# Nanobody design against a bacterial BON domain-containing protein

The starting design is a 126-residue nanobody (VHH) that sits across a helix and a strand of its target, a bacterial BON domain-containing protein. Structures here are computed, so every binding effect is a prediction rather than a measurement.

Target sequence: MSQASARDHDRPRWYEIRVQGHLDPRWAPWFDGLSLTRDSDGTTTIHGLVPDQAALHGVLQRVRDVGLPLLAVARVEPDPPDGPTTDPR

Starting nanobody: QVQLVESGGGSVQAGGSLRLSCAASGNISSLLVMGWFRQAPGKEREGVAALFLPLGIAYYADSVKGRFTVSLDNAKNTVYLQMNSLKPEDTALYYCAAGVVFNTDQALRPENYDYWGQGTQVTVSA

Modelled complex:
């Protein structure tokens, strides 16, 4: 899939990115200050507010650069006050 | 919303090749994965191939590894399924699907996909 069309409204969204292996939370600056949580199953979750799709792709490339296998990427929707029928997902 | 339109299905003899296309349109910026599924009459829908869009990583069902290749044309917002060395058991209705959640070990699970195309028929004769 190419970069999304220009008319698609790009906005900050919450993401969780899960990788196999341990990544010390002191590496958070490498991931633009996103939060790092080590899970008991030997995985690390990188999560937080990502400003746009270009930033998401940049974070994913940094995950690739550290060499840990990517396990999952999900848009996590905090209970938003959006109100309209538009699904924020 | 996201719309997916498949094309490229048809009839071919065993050993032949076909290339399926899936053109994506609409609010596609949040898509993380696109996949191909198939369903033969009387059988459950099964995953064939998936492509994690941001990094271009492909996943395949064991039954098609080495024969099928999934790829992306960024300029056309189109995902392809190149199917080589086709067998009669590949006969099915093939669906394109897309999702906003990606799990590596569940990439071929249809319940993880949010948008679906109408399907394109592939028929492989002996």
């Amino acid at each position: 899939m190419s970069q999304a069309s220009a008319r698609d409204h790009d906005r900050p969204r919450w993401y969780e990115i899960r990788v196999q292996g341990h990544l010390d939370p002191r590496w958070a600056p490498w991931f633009d200050g996103l939060s790092l949580t080590r899970d008991s199953d030997g995985t690390t979750t990188i999560h937080g507010l990502v400003p746009d799709q270009a930033a998401l792709h940049g974070v994913l490339q940094r995950v690739r650069d550290v060499g840990l296998p990517l396990l999952a990427v999900a848009r996590v929707e905090p209970d938003p006050p959006d109100g309209p029928t538009t699904d924020p997902r | 919303q996201v719309q997916l339109v498949e094309s490229g299905g048809g009839s071919v003899q065993a050993g032949g090749s076909l290339r399926l296309s899936c053109a994506a349109s609409g609010n596609i910026s949040s898509l993380l994965v696109m996949g191909w599924f198939r369903q033969a009459p009387g059988k459950e829908r099964e995953g064939v191939a998936a492509l994690f869009l941001p990094l271009g990583i492909a996943y395949y069902a064991d039954s098609v590894k080495g024969r099928f290749t999934v790829s992306l044309d960024n300029a056309k917002n189109t995902v392809y399924l190149q199917m080589n060395s086709l067998k009669p058991e590949d006969t099915a209705l093939y669906y394109c699907a897309a999702g906003v959640v990606f799990n590596t070990d569940q990439a071929l699970r249809p319940e993880n996909y949010d948008y679906w195309g109408q399907g394109t028929q592939v028929t492989v004769s002996a």

Numbering runs sequentially along each chain, without an antibody scheme. The nanobody's CDR2 residues F52, P54 and L55 cover the target helix around L60. In CDR3, F102 and T104 make backbone hydrogen bonds to the target strand at V73 and L71. L32 of CDR1 rests on target V73.

Each round makes swaps in the parent sequence, the best nanobody so far, and is compared with it.

## Round 1: F52Y

With F52Y, the nanobody is predicted to bind more loosely. F52 lies against target L60, L70 and V73, a greasy patch that may offer a tyrosine hydroxyl no partner. The variant's position is uncertain, and the parent stays.

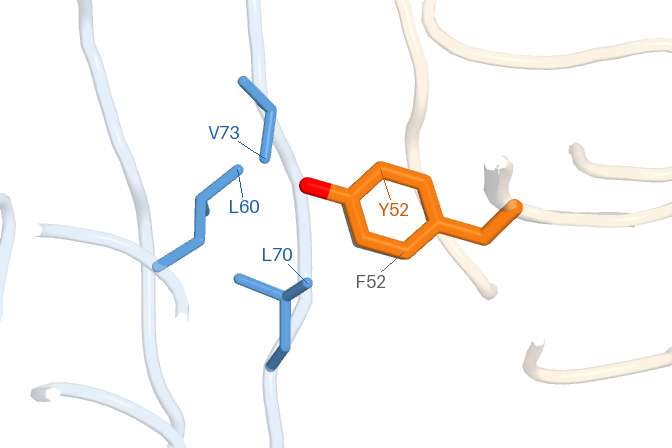
F52Y overlaid on the parent's pose near target L60, L70 and V73, with the old side chain gray, the new one orange and target residues blue. These views use one predicted model apiece and draw its polar contacts as dashes; the description keeps to bonds found in a majority of the models.

## Round 2: T104L and D105E

When T104L and D105E are modeled, the complex is stabilized. Leucine gives up threonine's hydrogen bonds to the backbone of target L70 and L71, but keeps the backbone-to-backbone bond and packing with L71. Nanobody F102 also gains contact with target A72, while CDR3 position 105 has no lasting contact either way. Better nonpolar packing is plausible, though neither swap is isolated. Both are carried forward.

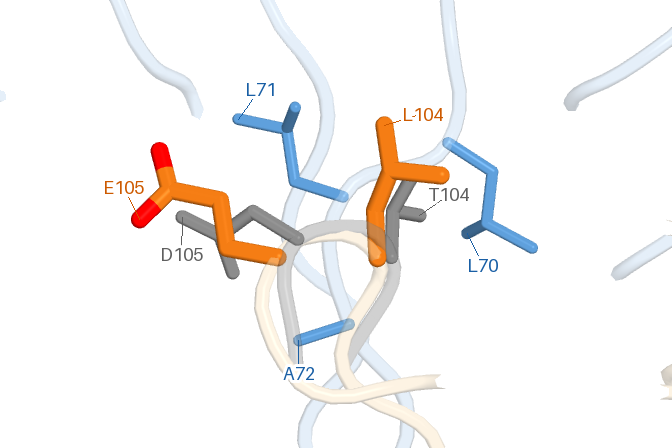
T104L and D105E beside target L70, L71 and A72.

## Round 3: I28W and L53F

Once I28W and L53F are in the sequence, predicted affinity is lower. Neither position, in CDR1 and CDR2 respectively, holds a contact with the target before or after, so contacts do not explain the loss. Both swaps are dropped.

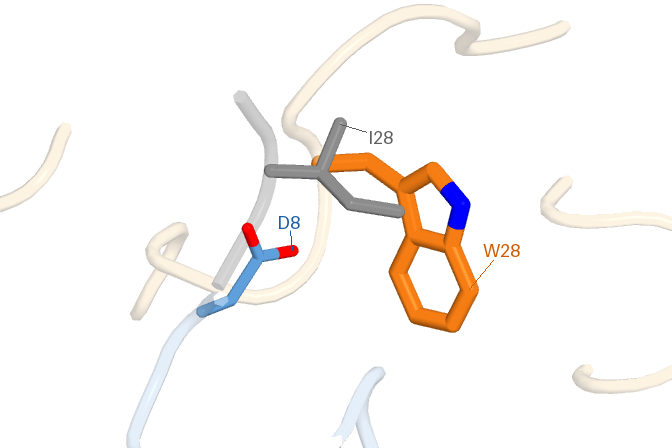
I28W near target D8.

## Round 4: L55I and F102Y

Upon L55I and F102Y, the complex is expected to form far less readily, and the model cannot place the nanobody reliably. In the parent, L55 meets target L60, Q61 and R64, and F102 meets target L70 and A72. Altered branching on the helix or a hydroxyl among nonpolar neighbors could be responsible. Neither swap is kept.

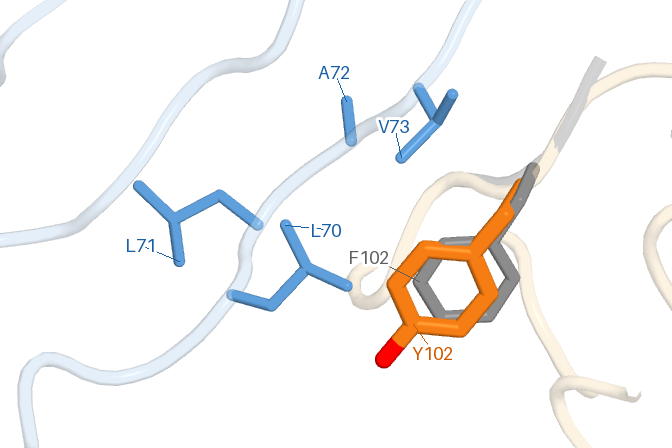
F102Y beside target L70, L71, A72 and V73.

## Round 5: L55K

The L55K variant is predicted to bind much more loosely, with no dependable pose. Lysine would bring a positive charge next to target R64 and remove a leucine that fits against target L60, both probably unfavorable. L55 stays.

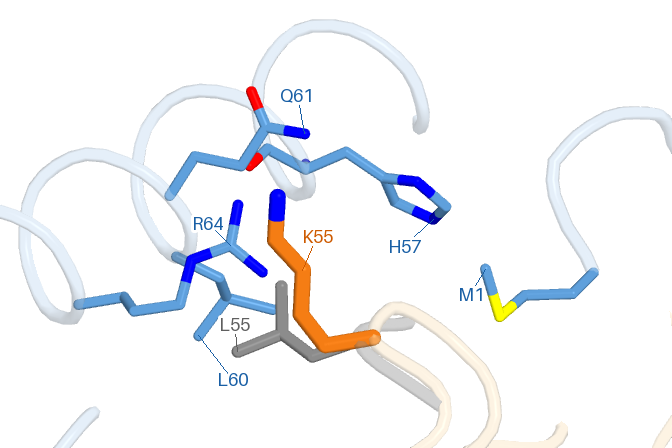
L55K overlaid on the parent's pose near target L60, Q61 and R64.

## Round 6: V100P

When V100P is modeled, the complex is essentially unaffected. This CDR3 valine has no lasting target contact, and proline only grazes target V73. The loop seems to tolerate the stiffer backbone, but the parent is retained.

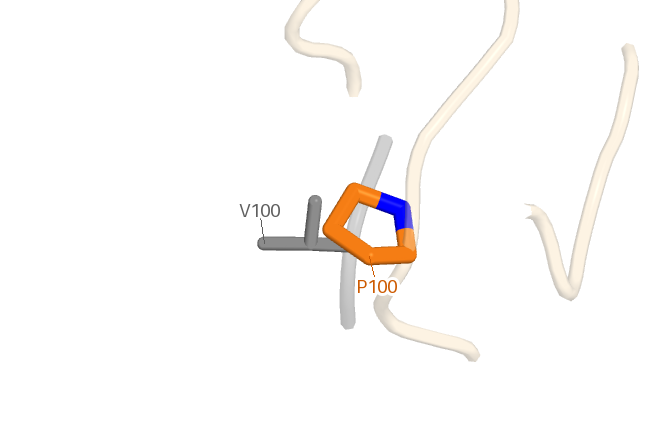
V100P, with no target residue close enough to show.

## Round 7: M34V and N103L

With M34V and N103L in place, computed affinity is lower. CDR1 position 34 stays off the target. In CDR3, N103 brushes target R18, L71 and A72, whereas leucine reaches only the last two. The nanobody shifts and its F102 loses target A72, which may explain the decline, though the swap responsible is unclear. Both are discarded.

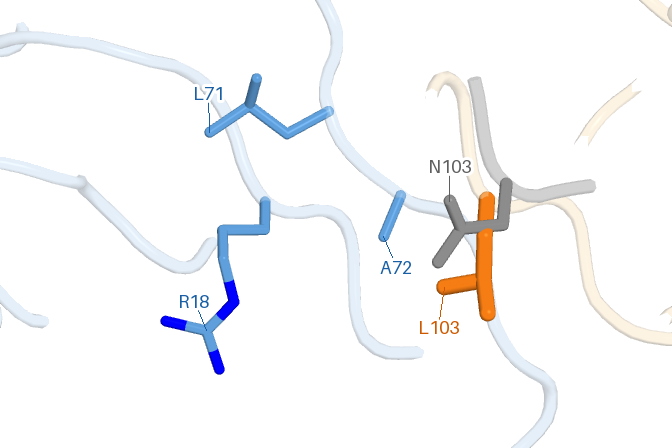
N103L near target R18, L71 and A72.

## Round 8: N103D and L104V

Upon N103D and L104V, the complex is predicted to form about as readily. Aspartate loses a faint contact with target R18, while valine preserves both the packing and the backbone bond with target L71. A smaller aliphatic side chain appears adequate at 104. The parent is unchanged.

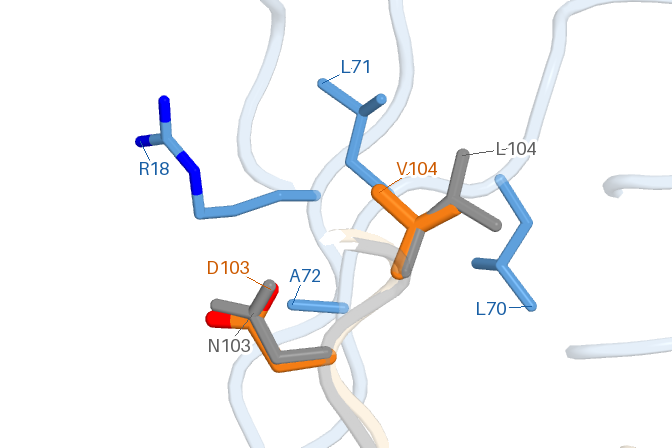
N103D and L104V near target R18, L70, L71 and A72.

## Round 9: S30Y and N103W

Once S30Y and N103W are adopted, predicted binding is far looser and the placement becomes unreliable. S30 in CDR1 only skims target R75, and N103 is similarly peripheral. Large rings may crowd these edges, but the swaps cannot be separated. Neither goes forward.

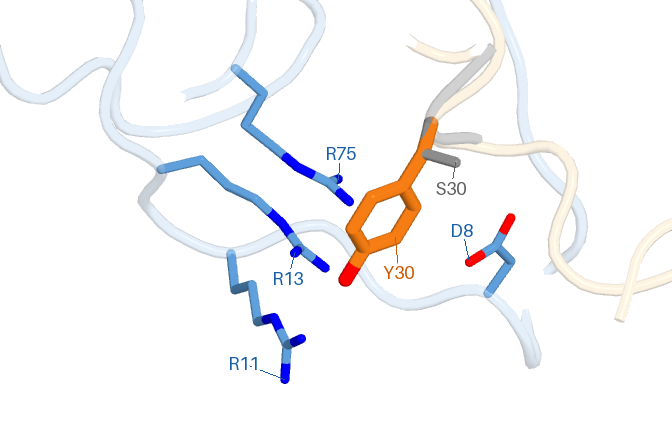
S30Y overlaid on the parent's pose near target D8, R11, R13 and R75.

## Round 10: S29H and V100I

When S29H and V100I are modeled, the complex is destabilized. In CDR1, S29 lightly touches target D8 and Q53, whereas histidine packs against target H9 and hydrogen-bonds to it. I100 adds a glancing contact with target R75. These gains leave the decline unexplained and show that an extra hydrogen bond need not improve a design. The parent stays.

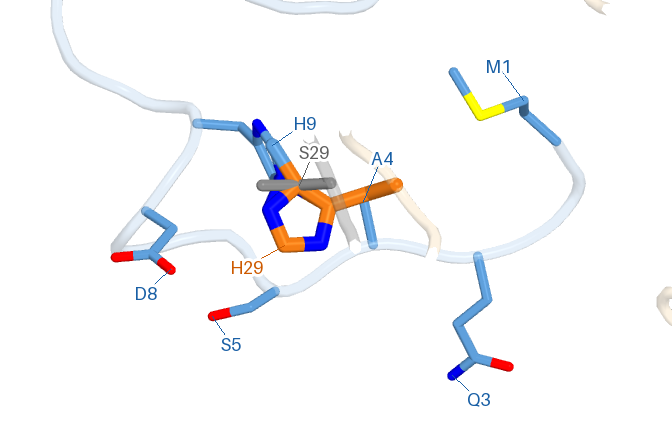
S29H near the target's N-terminal residues, including D8 and H9.

## Round 11: F102I and L104Y

With F102I and L104Y in the sequence, expected affinity is much lower, and no trustworthy pose emerges. Both positions anchor CDR3 to the target strand, at V73 and L71. Losing one ring and introducing another may spoil that fit, though this round cannot apportion the effect. Both are dropped.

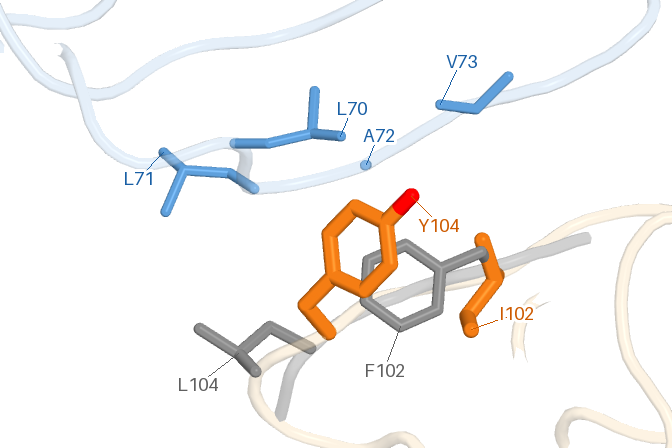
F102I and L104Y beside target L70, L71, A72 and V73.

## Round 12: L32F

Upon L32F, the complex is predicted to form more readily. Leucine packs against only target V73, while phenylalanine also reaches target Y15, L56 and A74. The larger ring appears to fill a hydrophobic space between the helix and strands. L32F joins the parent sequence.

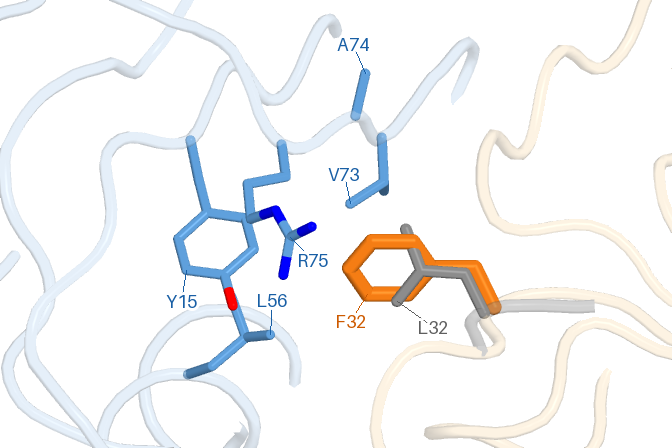
L32F among target Y15, L56, V73, A74 and R75.

## Round 13: F52S and L55M

The variant with F52S and L55M is predicted to bind far more loosely, without a reliable placement. Serine removes the ring covering target L60, L70 and V73, and flexible methionine replaces the leucine against target L60, Q61 and R64. Either could undermine CDR2's packing. Neither is kept.

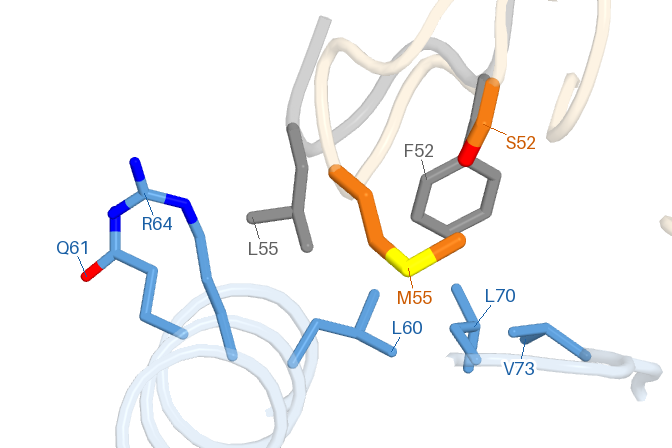
F52S and L55M overlaid on the parent's pose near target L60, Q61, R64, L70 and V73.

## Round 14: A107I and L108F

When A107I and L108F are modeled, the complex is stabilized. Neither CDR3 position has a persistent target contact before or after. The larger side chains might brace the loop, but the contacts offer no explanation. Both enter the parent sequence.

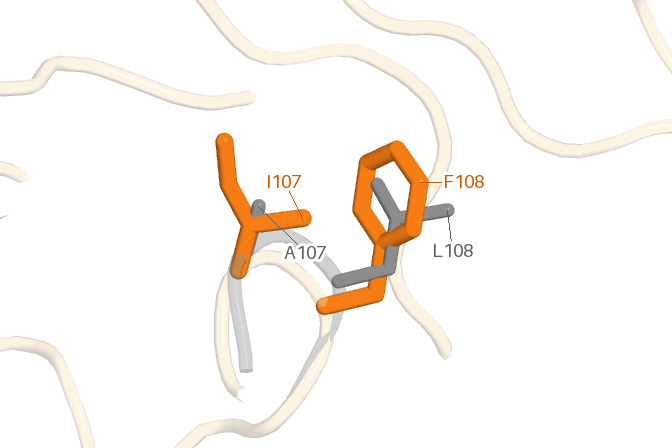
A107I and L108F, with no target residue close enough to show.

## Round 15: F102I

Once F102I alone is in the sequence, predicted affinity is far lower and the pose is uncertain. The parent's F102 lies along target L70, L71, A72 and V73. Isoleucine is also hydrophobic, so the broad, flat shape of the ring probably matters. This swap could by itself account for round 11. F102 stays.

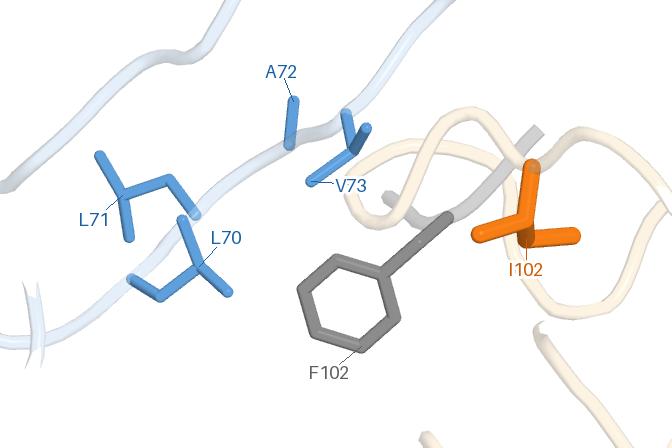
F102I beside target L70, L71, A72 and V73.

## Round 16: Q106R

Upon Q106R, the complex is expected to form about as readily. Neither side chain at this CDR3 position engages the target, so the added charge probably has little to act on. The swap is not kept.

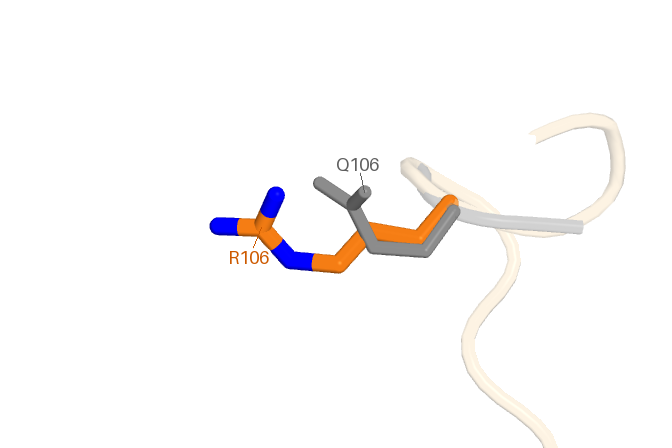
Q106R, with no target residue close enough to show.

## Round 17: A58P

With A58P, the nanobody is predicted to bind much as before. This CDR2 position stays clear of the target as either alanine or proline. The parent is retained.

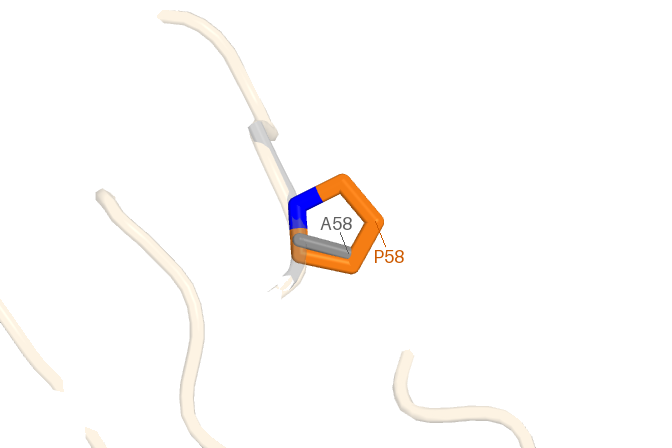
A58P, with no target residue close enough to show.

## Round 18: I28T and N103L

When I28T and N103L are modeled, the complex is essentially unaffected. Position 28 stays off the target, and leucine grazes target L71 and A72 as asparagine does. This hints that M34V drives the decline in round 7, although the parent and accompanying swap differ. Neither swap is adopted.

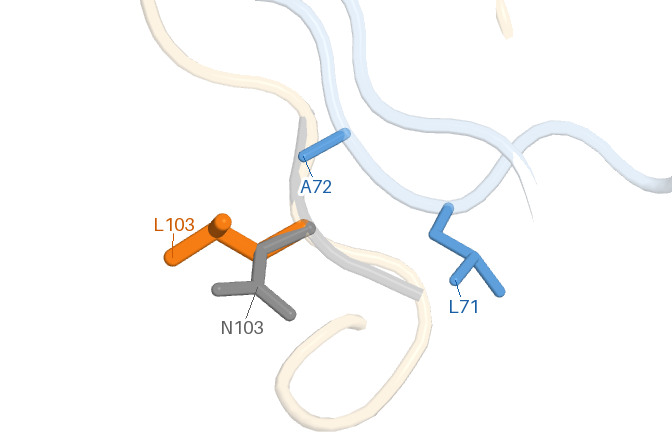
N103L near target L71 and A72.

## The resulting design

The best design comes from round 14 and carries L32F, T104L, D105E, A107I and L108F. Its predicted binding is far better than the starting design's, and its interface is modeled with confidence.

Final nanobody: QVQLVESGGGSVQAGGSLRLSCAASGNISSLFVMGWFRQAPGKEREGVAALFLPLGIAYYADSVKGRFTVSLDNAKNTVYLQMNSLKPEDTALYYCAAGVVFNLEQIFRPENYDYWGQGTQVTVSA

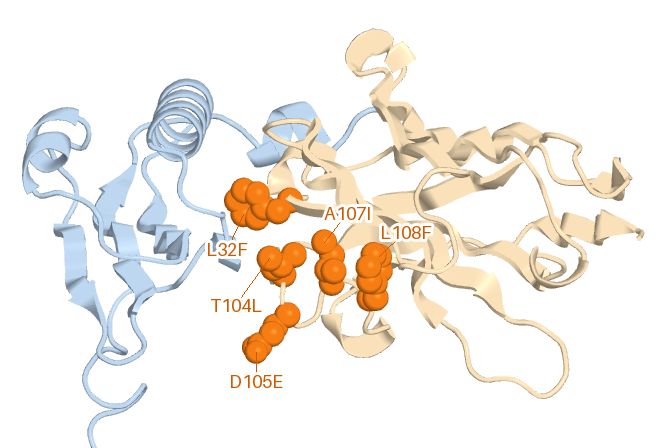
The whole final complex, with the target pale blue, the nanobody pale orange and side chains that differ from the start as orange spheres.

## What this target wants

The predictions favor nonpolar side chains covering the target's helix and strand. Phenylalanine suits nanobody position 32, reaching target Y15, L56, V73 and A74, and position 52, over target L60, L70 and V73. The nanobody's L55 and P54 complete the cover of the helix, and its V101 rests on target A74.

Along the strand, the models favor phenylalanine at 102 and leucine or valine at 104, with backbone hydrogen bonds to target V73 and L71. Away from the interface, I107 and F108 are favored as a pair, for reasons that remain unclear.

The clearest swaps to avoid are F52Y, L55K and F102I, each of which weakens predicted binding on its own. Bulky rings at peripheral positions 28, 30, 53 and 103 also warrant caution, although that evidence comes only from paired swaps.